Target, a YopX family protein from Clostridium (possibly one domain of it): MKAKDFTLKVVNEIEDNNFEILNFKPYMSYESFIGCILGGAEILRPTGITDVGGDMIYENYIIEVEELIGDKRKYKCIVQYNDSKARFEAKEIRKDMKYIHVFEILNSLCKLKIIGNIYQNPKLLK

Starting minibinder: SALERTIRSPERPPSTEEAIEYLKGLGLYYLEAARSDDEEIRQVADDHSPALLAAIRALKSGSATPEQAVEAVKEEFARFIDRAEAVLERRKRQ

Backbone model:
């Protein structure tokens, strides 16, 4: 695992419901990182898997999934970490929100594209 | 209907590309089962999908031959299908 794969995404709320996503790299000062943590900033875990554009997919990102064989369906998912099973999952954004996929299976079978995140793109959840 | 799509293995030893395509075809059954309205069917898919992941990883790392990867999944996939069909049969008898 390379140092660039440890870039943390820190969710910083600028004002009510207005978020920015900050990149926090290993060579940055601890003072900056501790300041974010003491301010209550949420830290997003990297999945270790990149999308079709080469960008790292993070926890709470919204992705478009395109199935490459079969019916070739396209749908949106929220990337989430399941603590009890110690794995990333992708929850389909649907009316009932009940379909949850193992993220690694989805990555193995489908083309993945980052389309946003739950903080800056809440309208994608509808 | 997700169980109607049975993927046949090649008659000869597969290439790496053929093995990946075969495993991806089996993966469609797991994806479809994960979208079932029946929670027990969704659980069966979750119980059996780790073997598919392990085979894909082994192919990508070169730690398994295409034949080994396909054979490792075939038996597990048969058990997945048997369990899923058993659930469906129980629902029909009610």
């Amino acid at each position: 695992m390379k140092a660039k794969d440890f870039t943390l995404k820190v969710v910083n709320e600028i004002e009510d419901n207005n978020f920015e996503i900050l990149n926090f790299k290993p060579y940055m000062s601890y003072e900056s990182f501790i300041g974010c943590i003491l301010g209550g900033a949420e830290i997003l875990r990297p999945t270790g898997i990149t999308d079709v554009g080469g960008d790292m997919i993070y926890e709470n990102y919204i992705i478009e999934v395109e199935e490459l064989i079969g019916d070739k369906r396209k749908y949106k998912c929220i990337v989430q970490y399941n603590d009890s099973k110690a794995r990333f999952e992708a929850k389909e954004i649907r009316k009932d929100m009940k379909y949850i996929h193992v993220f690694e299976i989805l990555n193995s079978l489908c083309k993945l594209k980052i389309i946003g995140n739950i903080y800056q793109n809440p309208k994608l959840l509808k | 209907s997700a169980l109607e799509r049975t993927i046949r293995s090649p008659e000869r030893p597969p290439s790496t590309e053929e093995a990946i395509e075969y495993l991806k075809g089996l993966g469609l059954y797991y994806l479809e089962a994960a979208r079932s309205d029946d929670e027990e069917i969704r659980q069966v898919a979750d119980d059996h999908s780790p073997a598919l992941l392990a085979a894909i990883r082994a192919l990508k790392s070169g730690s398994a031959t295409p034949e080994q990867a396909v054979e490792a999944v075939k038996e597990e996939f048969a058990r997945f299908i048997d369990r899923a069909e058993a659930v469906l049969e129980r629902r029909k008898r009610q």

The site combined a helical stretch of the target (E104 to L109) with neighbouring strands and loops. Binder helix 2 lay against target I69, L109, Y99 and H101, while helix 3 covered I105. Salt bridges to target R73, K85, R87, E92, K98 and E104 surrounded these contacts. All structures and outcomes here were computed from models of the interface, not measured.

## Candidate 1: R35K/L52N/L53A

R35K/L52N/L53A left the starting design, the current lead, as the better predicted binder. Binder R35 had paired with target E92 and rested against R73, Y99 and H101. On helix 3, L53 had covered target E104 and I105, with L52 grazing I105. The variant had no reliable pose, and the lost guanidinium could not be separated from the lost leucines as a cause.

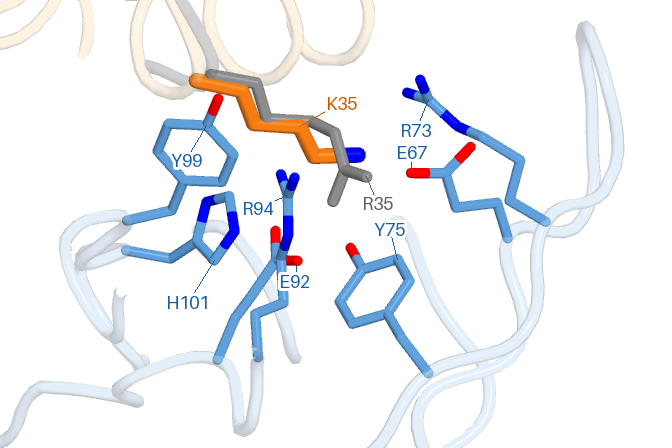
R35K modelled on the earlier pose near target E92, Y99 and H101, with the old side chain gray, the new one orange and target residues blue. These views use one predicted model apiece and draw its polar contacts as dashes; a bond that most other predictions lack is treated as absent in the text.

## Candidate 2: R5Q/E32W/D37N/R57Q

R5Q/E32W/D37N/R57Q hurt predicted binding. Binder R5 had no steady contact, but E32, D37 and R57 had formed salt bridges with target R73, K98 and E104, respectively. Neutralising them together plausibly cost charge complementarity, and the model could not place the variant with confidence.

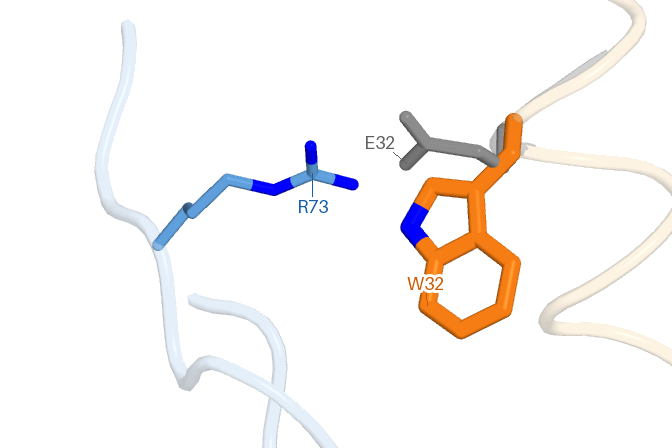
E32W overlaid on the earlier pose beside target R73.

## Candidate 3: L31R

With L31R, the binder was predicted to become weaker. The helix 2 leucine had sat against target L109, and no dependable pose emerged with arginine. A charged group was probably a poor fit for this greasy patch.

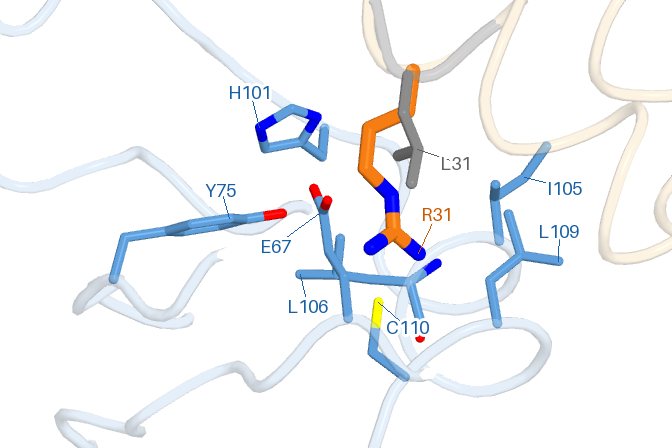
L31R overlaid on the earlier pose near target H101, L106 and L109.

## Candidate 4: R35Q/S36N/S49D

The R35Q/S36N/S49D variant was predicted to bind less strongly than the current lead. Binder S36 had only brushed target Y99, while S49 had contacted I105. Glutamine removed the charge that paired with target E92, and aspartate put a charge where a hydrophobic neighbour had been. Either could have mattered, but the pose was too uncertain to tell.

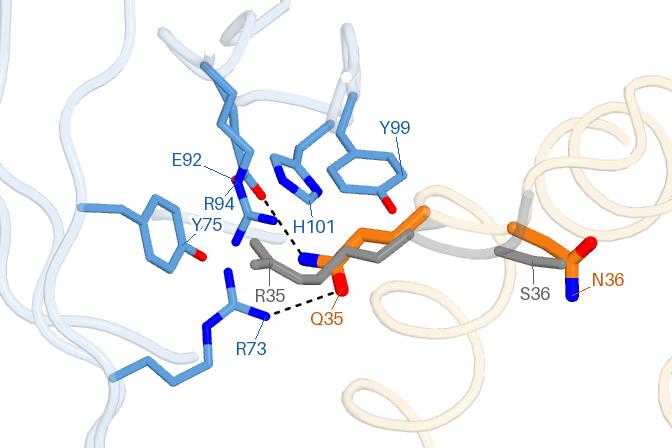
R35Q and S36N near target R73, E92 and Y99.

## Candidate 5: K24I

K24I outperformed the current lead in predicted binding and replaced it. The helix 2 lysine had contacted target I69 and L109. Isoleucine kept both and added L68, while binder L31 gained target L106. A branched hydrocarbon apparently suited that nonpolar patch in this pose.

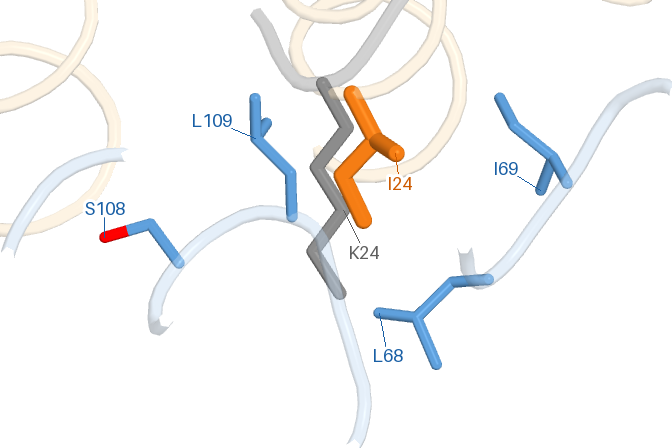
K24I beside target L68, I69 and L109.

## Candidate 6: L31S

L31S badly hurt predicted binding. Binder L31 had been nestled among target H101, L106 and L109, and the serine variant gave no trustworthy pose. Since arginine also fared poorly, the position seemed to need nonpolar bulk.

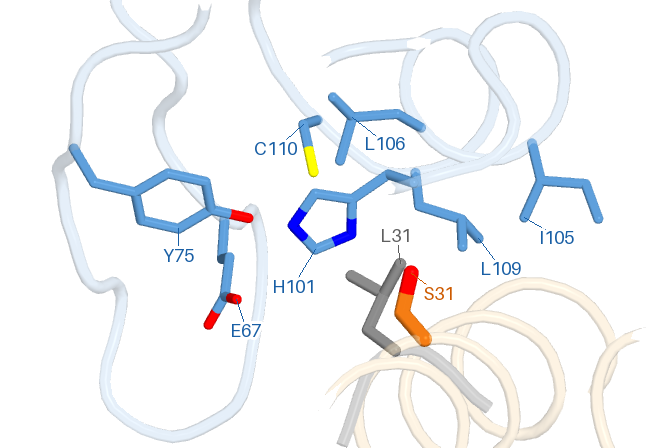
L31S near target H101, L106 and L109.

## Candidate 7: S9A/E18K/H48S

Once S9A/E18K/H48S went in, the binder was predicted to be much tighter, and it became the current lead. These positions, in helix 1, a loop and helix 3, had no steady target contact before or after, but the pose shifted.

Binder Y30 gained a hydrogen bond to the target V102 backbone and packing against I105. Binder L31 traded target H101 for I69, while I24 lost L68 and L109. The new seating may have produced the gain, though no single edit could be credited.

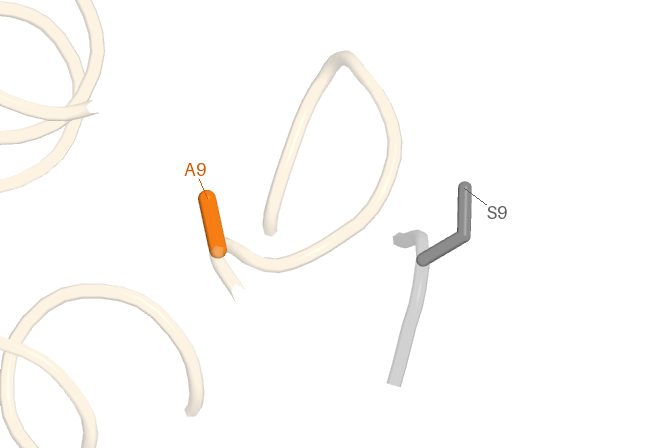
S9A with the old binder overlaid on the new pose, and no target residue close enough to draw.

## Candidate 8: P10L/E11R/A33G/A51L

The P10L/E11R/A33G/A51L variant was predicted to bind more strongly than the current lead and took its place. The edits fell in helices 1, 2 and 3, and none of the old or new residues steadily touched the target. The contacts did not explain the improvement.

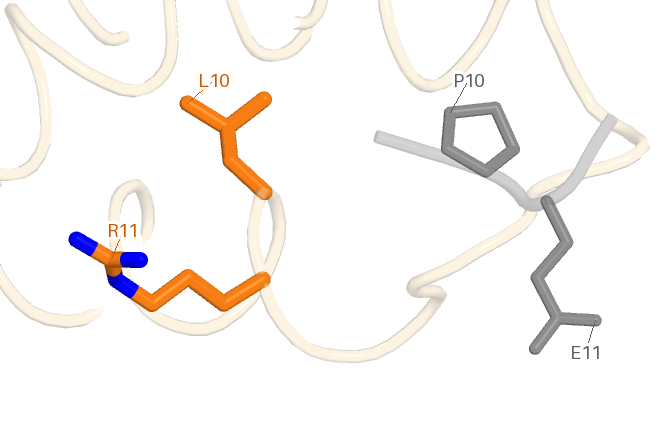
P10L and E11R with the old binder overlaid on the new pose, and no target residue in range.

## Candidate 9: L53N

L53N left the current lead as the far better predicted binder. The helix 3 leucine had covered target E104 and I105, and the asparagine variant could not be placed reliably. A polar amide probably could not replace that hydrophobic cover, consistent with the setback in candidate 1, which included L53A.

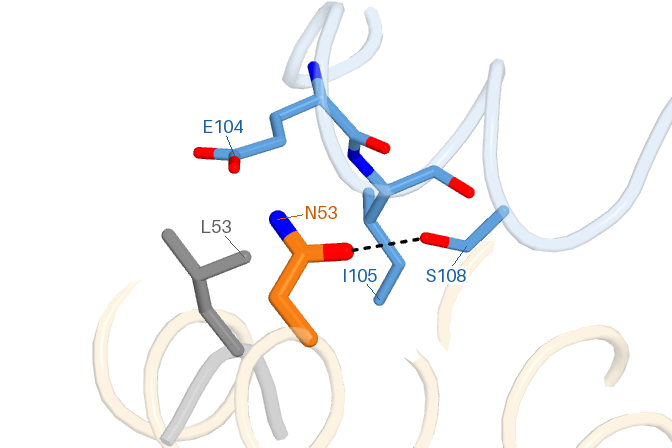
L53N near target E104, I105 and S108.

## Candidate 10: P14A

P14A neither helped nor hurt predicted binding appreciably, and was not kept. Neither residue at this binder loop position made steady target contact, and the proline's rigidity seemed dispensable.

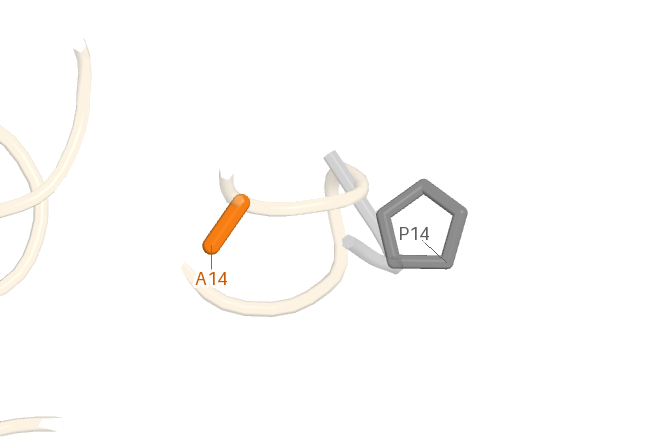
P14A with the old binder overlaid on the new pose, and no target residue nearby.

## Candidate 11: I24K/Y29F/Q68E

With I24K/Y29F/Q68E, the binder was predicted to be neither tighter nor weaker, so the current lead stayed. Binder positions 29 and 68 remained off the interface, and lysine at 24 contacted target I69 just as isoleucine had. Isoleucine's earlier advantage may have faded when the pose shifted, although the accompanying edits could have masked a difference.

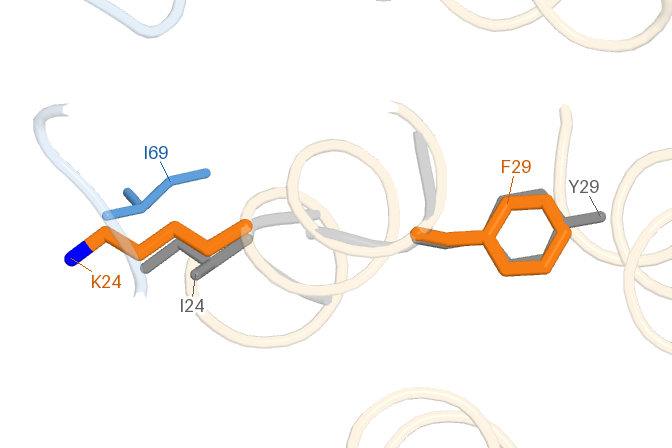
I24K and Y29F, shown with target I69.

## Candidate 12: L28V/Y30H/L31I/R57I

The L28V/Y30H/L31I/R57I variant was predicted to bind far less strongly than the current lead. Binder V28 only skimmed target I69 and L109, where leucine had packed against I69. H30 kept target I105 but lost the V102 backbone hydrogen bond. I31 kept L109 but lost E67 and I69, and I57 could not maintain the E104 salt bridge.

Binder R42 also lost its hydrogen bond to the target K98 backbone and its packing on Y99. Shorter side chains seemed to loosen the interface broadly, with no one edit identifiable as the cause.

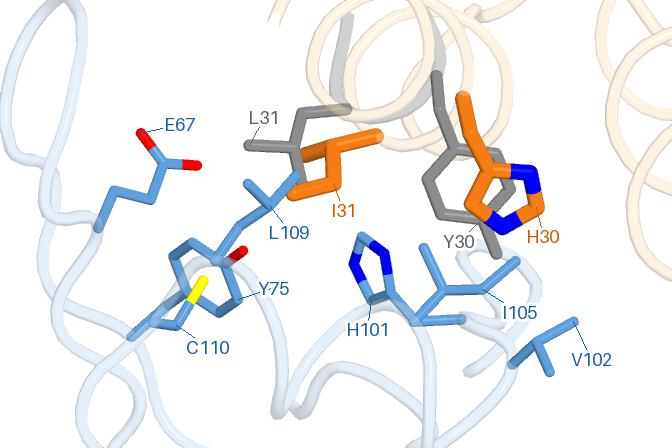
L31I and Y30H near target E67, V102, I105 and L109.

## Candidate 13: K92R

K92R roughly matched the current lead in predicted binding and was not adopted. The edit preserved the charge at a helix 4 position that had no steady target contact with either residue.

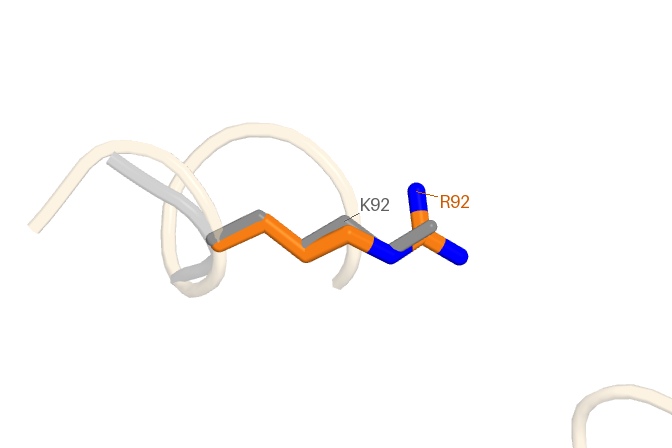
K92R, with no target residue close enough to draw.

## Candidate 14: P13L

P13L hurt predicted binding. This binder loop position stayed off the interface, yet I24 lost its contact with target I69. The proline may have helped position helix 2 indirectly.

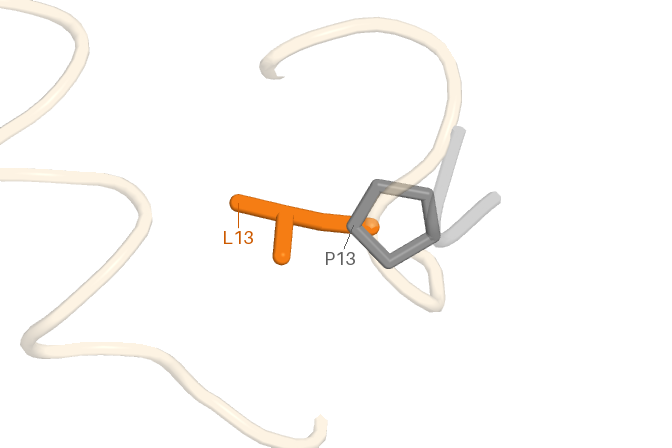
P13L, with no target residue in range.

## Candidate 15: K60M

K60M made the binder much weaker in the prediction. The helix 3 lysine had hydrogen-bonded to target S108, and the variant had no convincing pose. Methionine has similar reach but lacks the charged donor group, which suggested that the polar tip mattered.

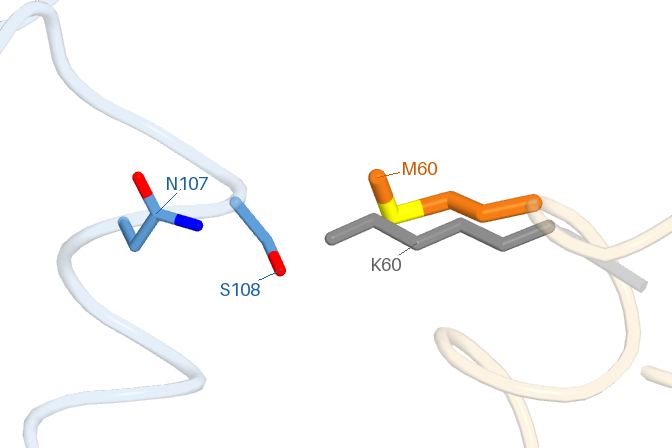
K60M beside target N107 and S108.

## Candidate 16: L31Y/A34L/R35Y/S49V

The L31Y/A34L/R35Y/S49V variant was predicted to bind far less strongly than the current lead. Binder L31 had contacted target E67, I69 and L109, and R35 had paired with E92. The small A34 had just grazed target Y99 to H101, as S49 had R87, V102 and I105. Crowding or the lost salt bridge could have been responsible, but there was no reliable pose to check.

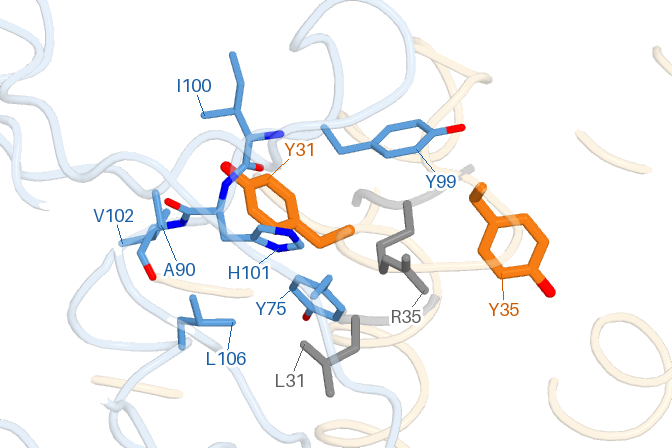
L31Y and R35Y overlaid on the earlier pose near target Y75, Y99, H101 and L106.

## Candidate 17: L28F

L28F left the current lead as the better predicted binder. Phenylalanine still contacted target I69, but binder I24 lost that contact and R42 lost its hydrogen bond to the target K98 backbone. Binder R35 gained packing and a backbone hydrogen bond with target Y99, apparently too little to compensate. The larger ring may have nudged helix 2 out of its preferred seat.

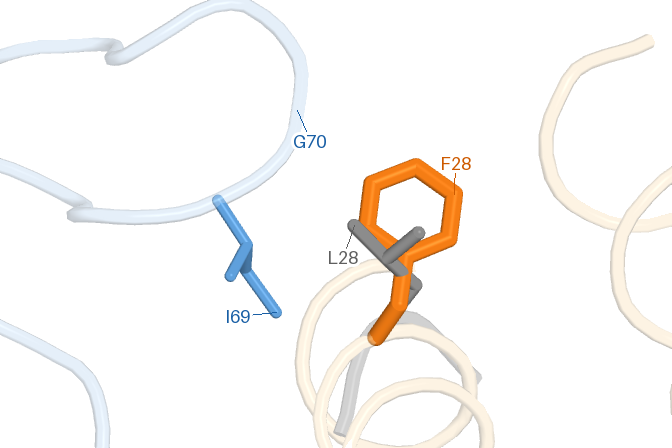
L28F beside target I69 and G70.

## Candidate 18: R35D

R35D severely hurt predicted binding, and the pose became uncertain. Despite lying near the positive target R73 and R94, binder R35 had paired with E92 and packed against R73, Y75 and H101. Aspartate probably lacked the reach for that packing and would repel E92. Variants carrying lysine, glutamine or tyrosine here also lost ground, though always alongside other edits.

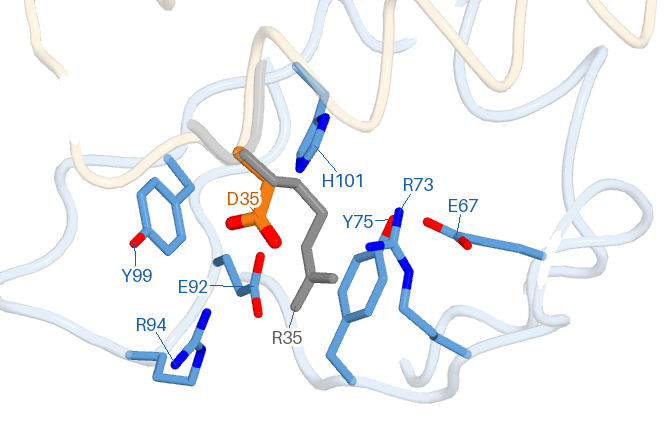
R35D overlaid on the earlier pose among target R73, Y75, E92, R94 and H101.

## What the predictions favored

The best design was candidate 8, combining K24I, S9A/E18K/H48S and P10L/E11R/A33G/A51L. It had a confidently modelled interface and was predicted to bind far better than the start.

Final sequence: SALERTIRALRRPPSTEKAIEYLIGLGLYYLEGARSDDEEIRQVADDSSPLLLAAIRALKSGSATPEQAVEAVKEEFARFIDRAEAVLERRKRQ

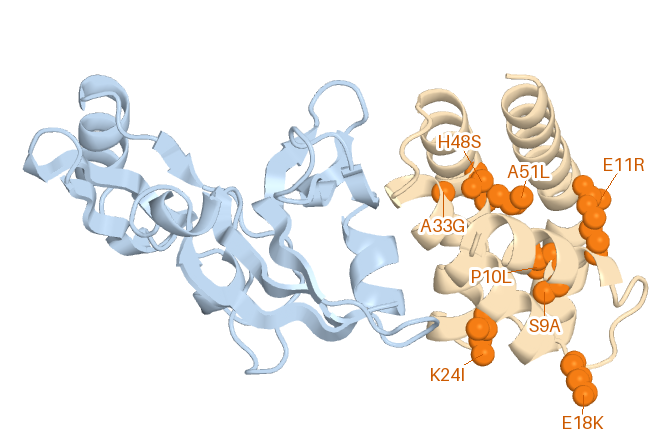
The final complex, with the target pale blue, the binder pale orange and side chains changed from the start as orange spheres.

The predictions favored leucine-sized hydrophobes at binder 28 and 31 against target I69 and L109, and at 53 against I105, flanked by L52 and I56. Binder 24 appeared more forgiving in the final pose. Y30 supplied both packing on I105 and a hydrogen bond to the V102 backbone.

Among polar residues, the strongest support was for a long arginine at binder 35, reaching target E92, and lysine at 60, donating to S108. The modelled rim also paired binder E32, D37, D46 and R57 with target R73, K98, K85/R87 and E104, respectively, while binder R42 bonded to the K98 backbone. None of those rim residues was edited alone.

The models argued against polar or charged residues at binder 31, asparagine at 53, an acid at 35, methionine at 60, phenylalanine at 28 and leucine in place of P13. They also favored exploring beyond the contact surface, since the largest predicted gain came from edits with no steady target contact.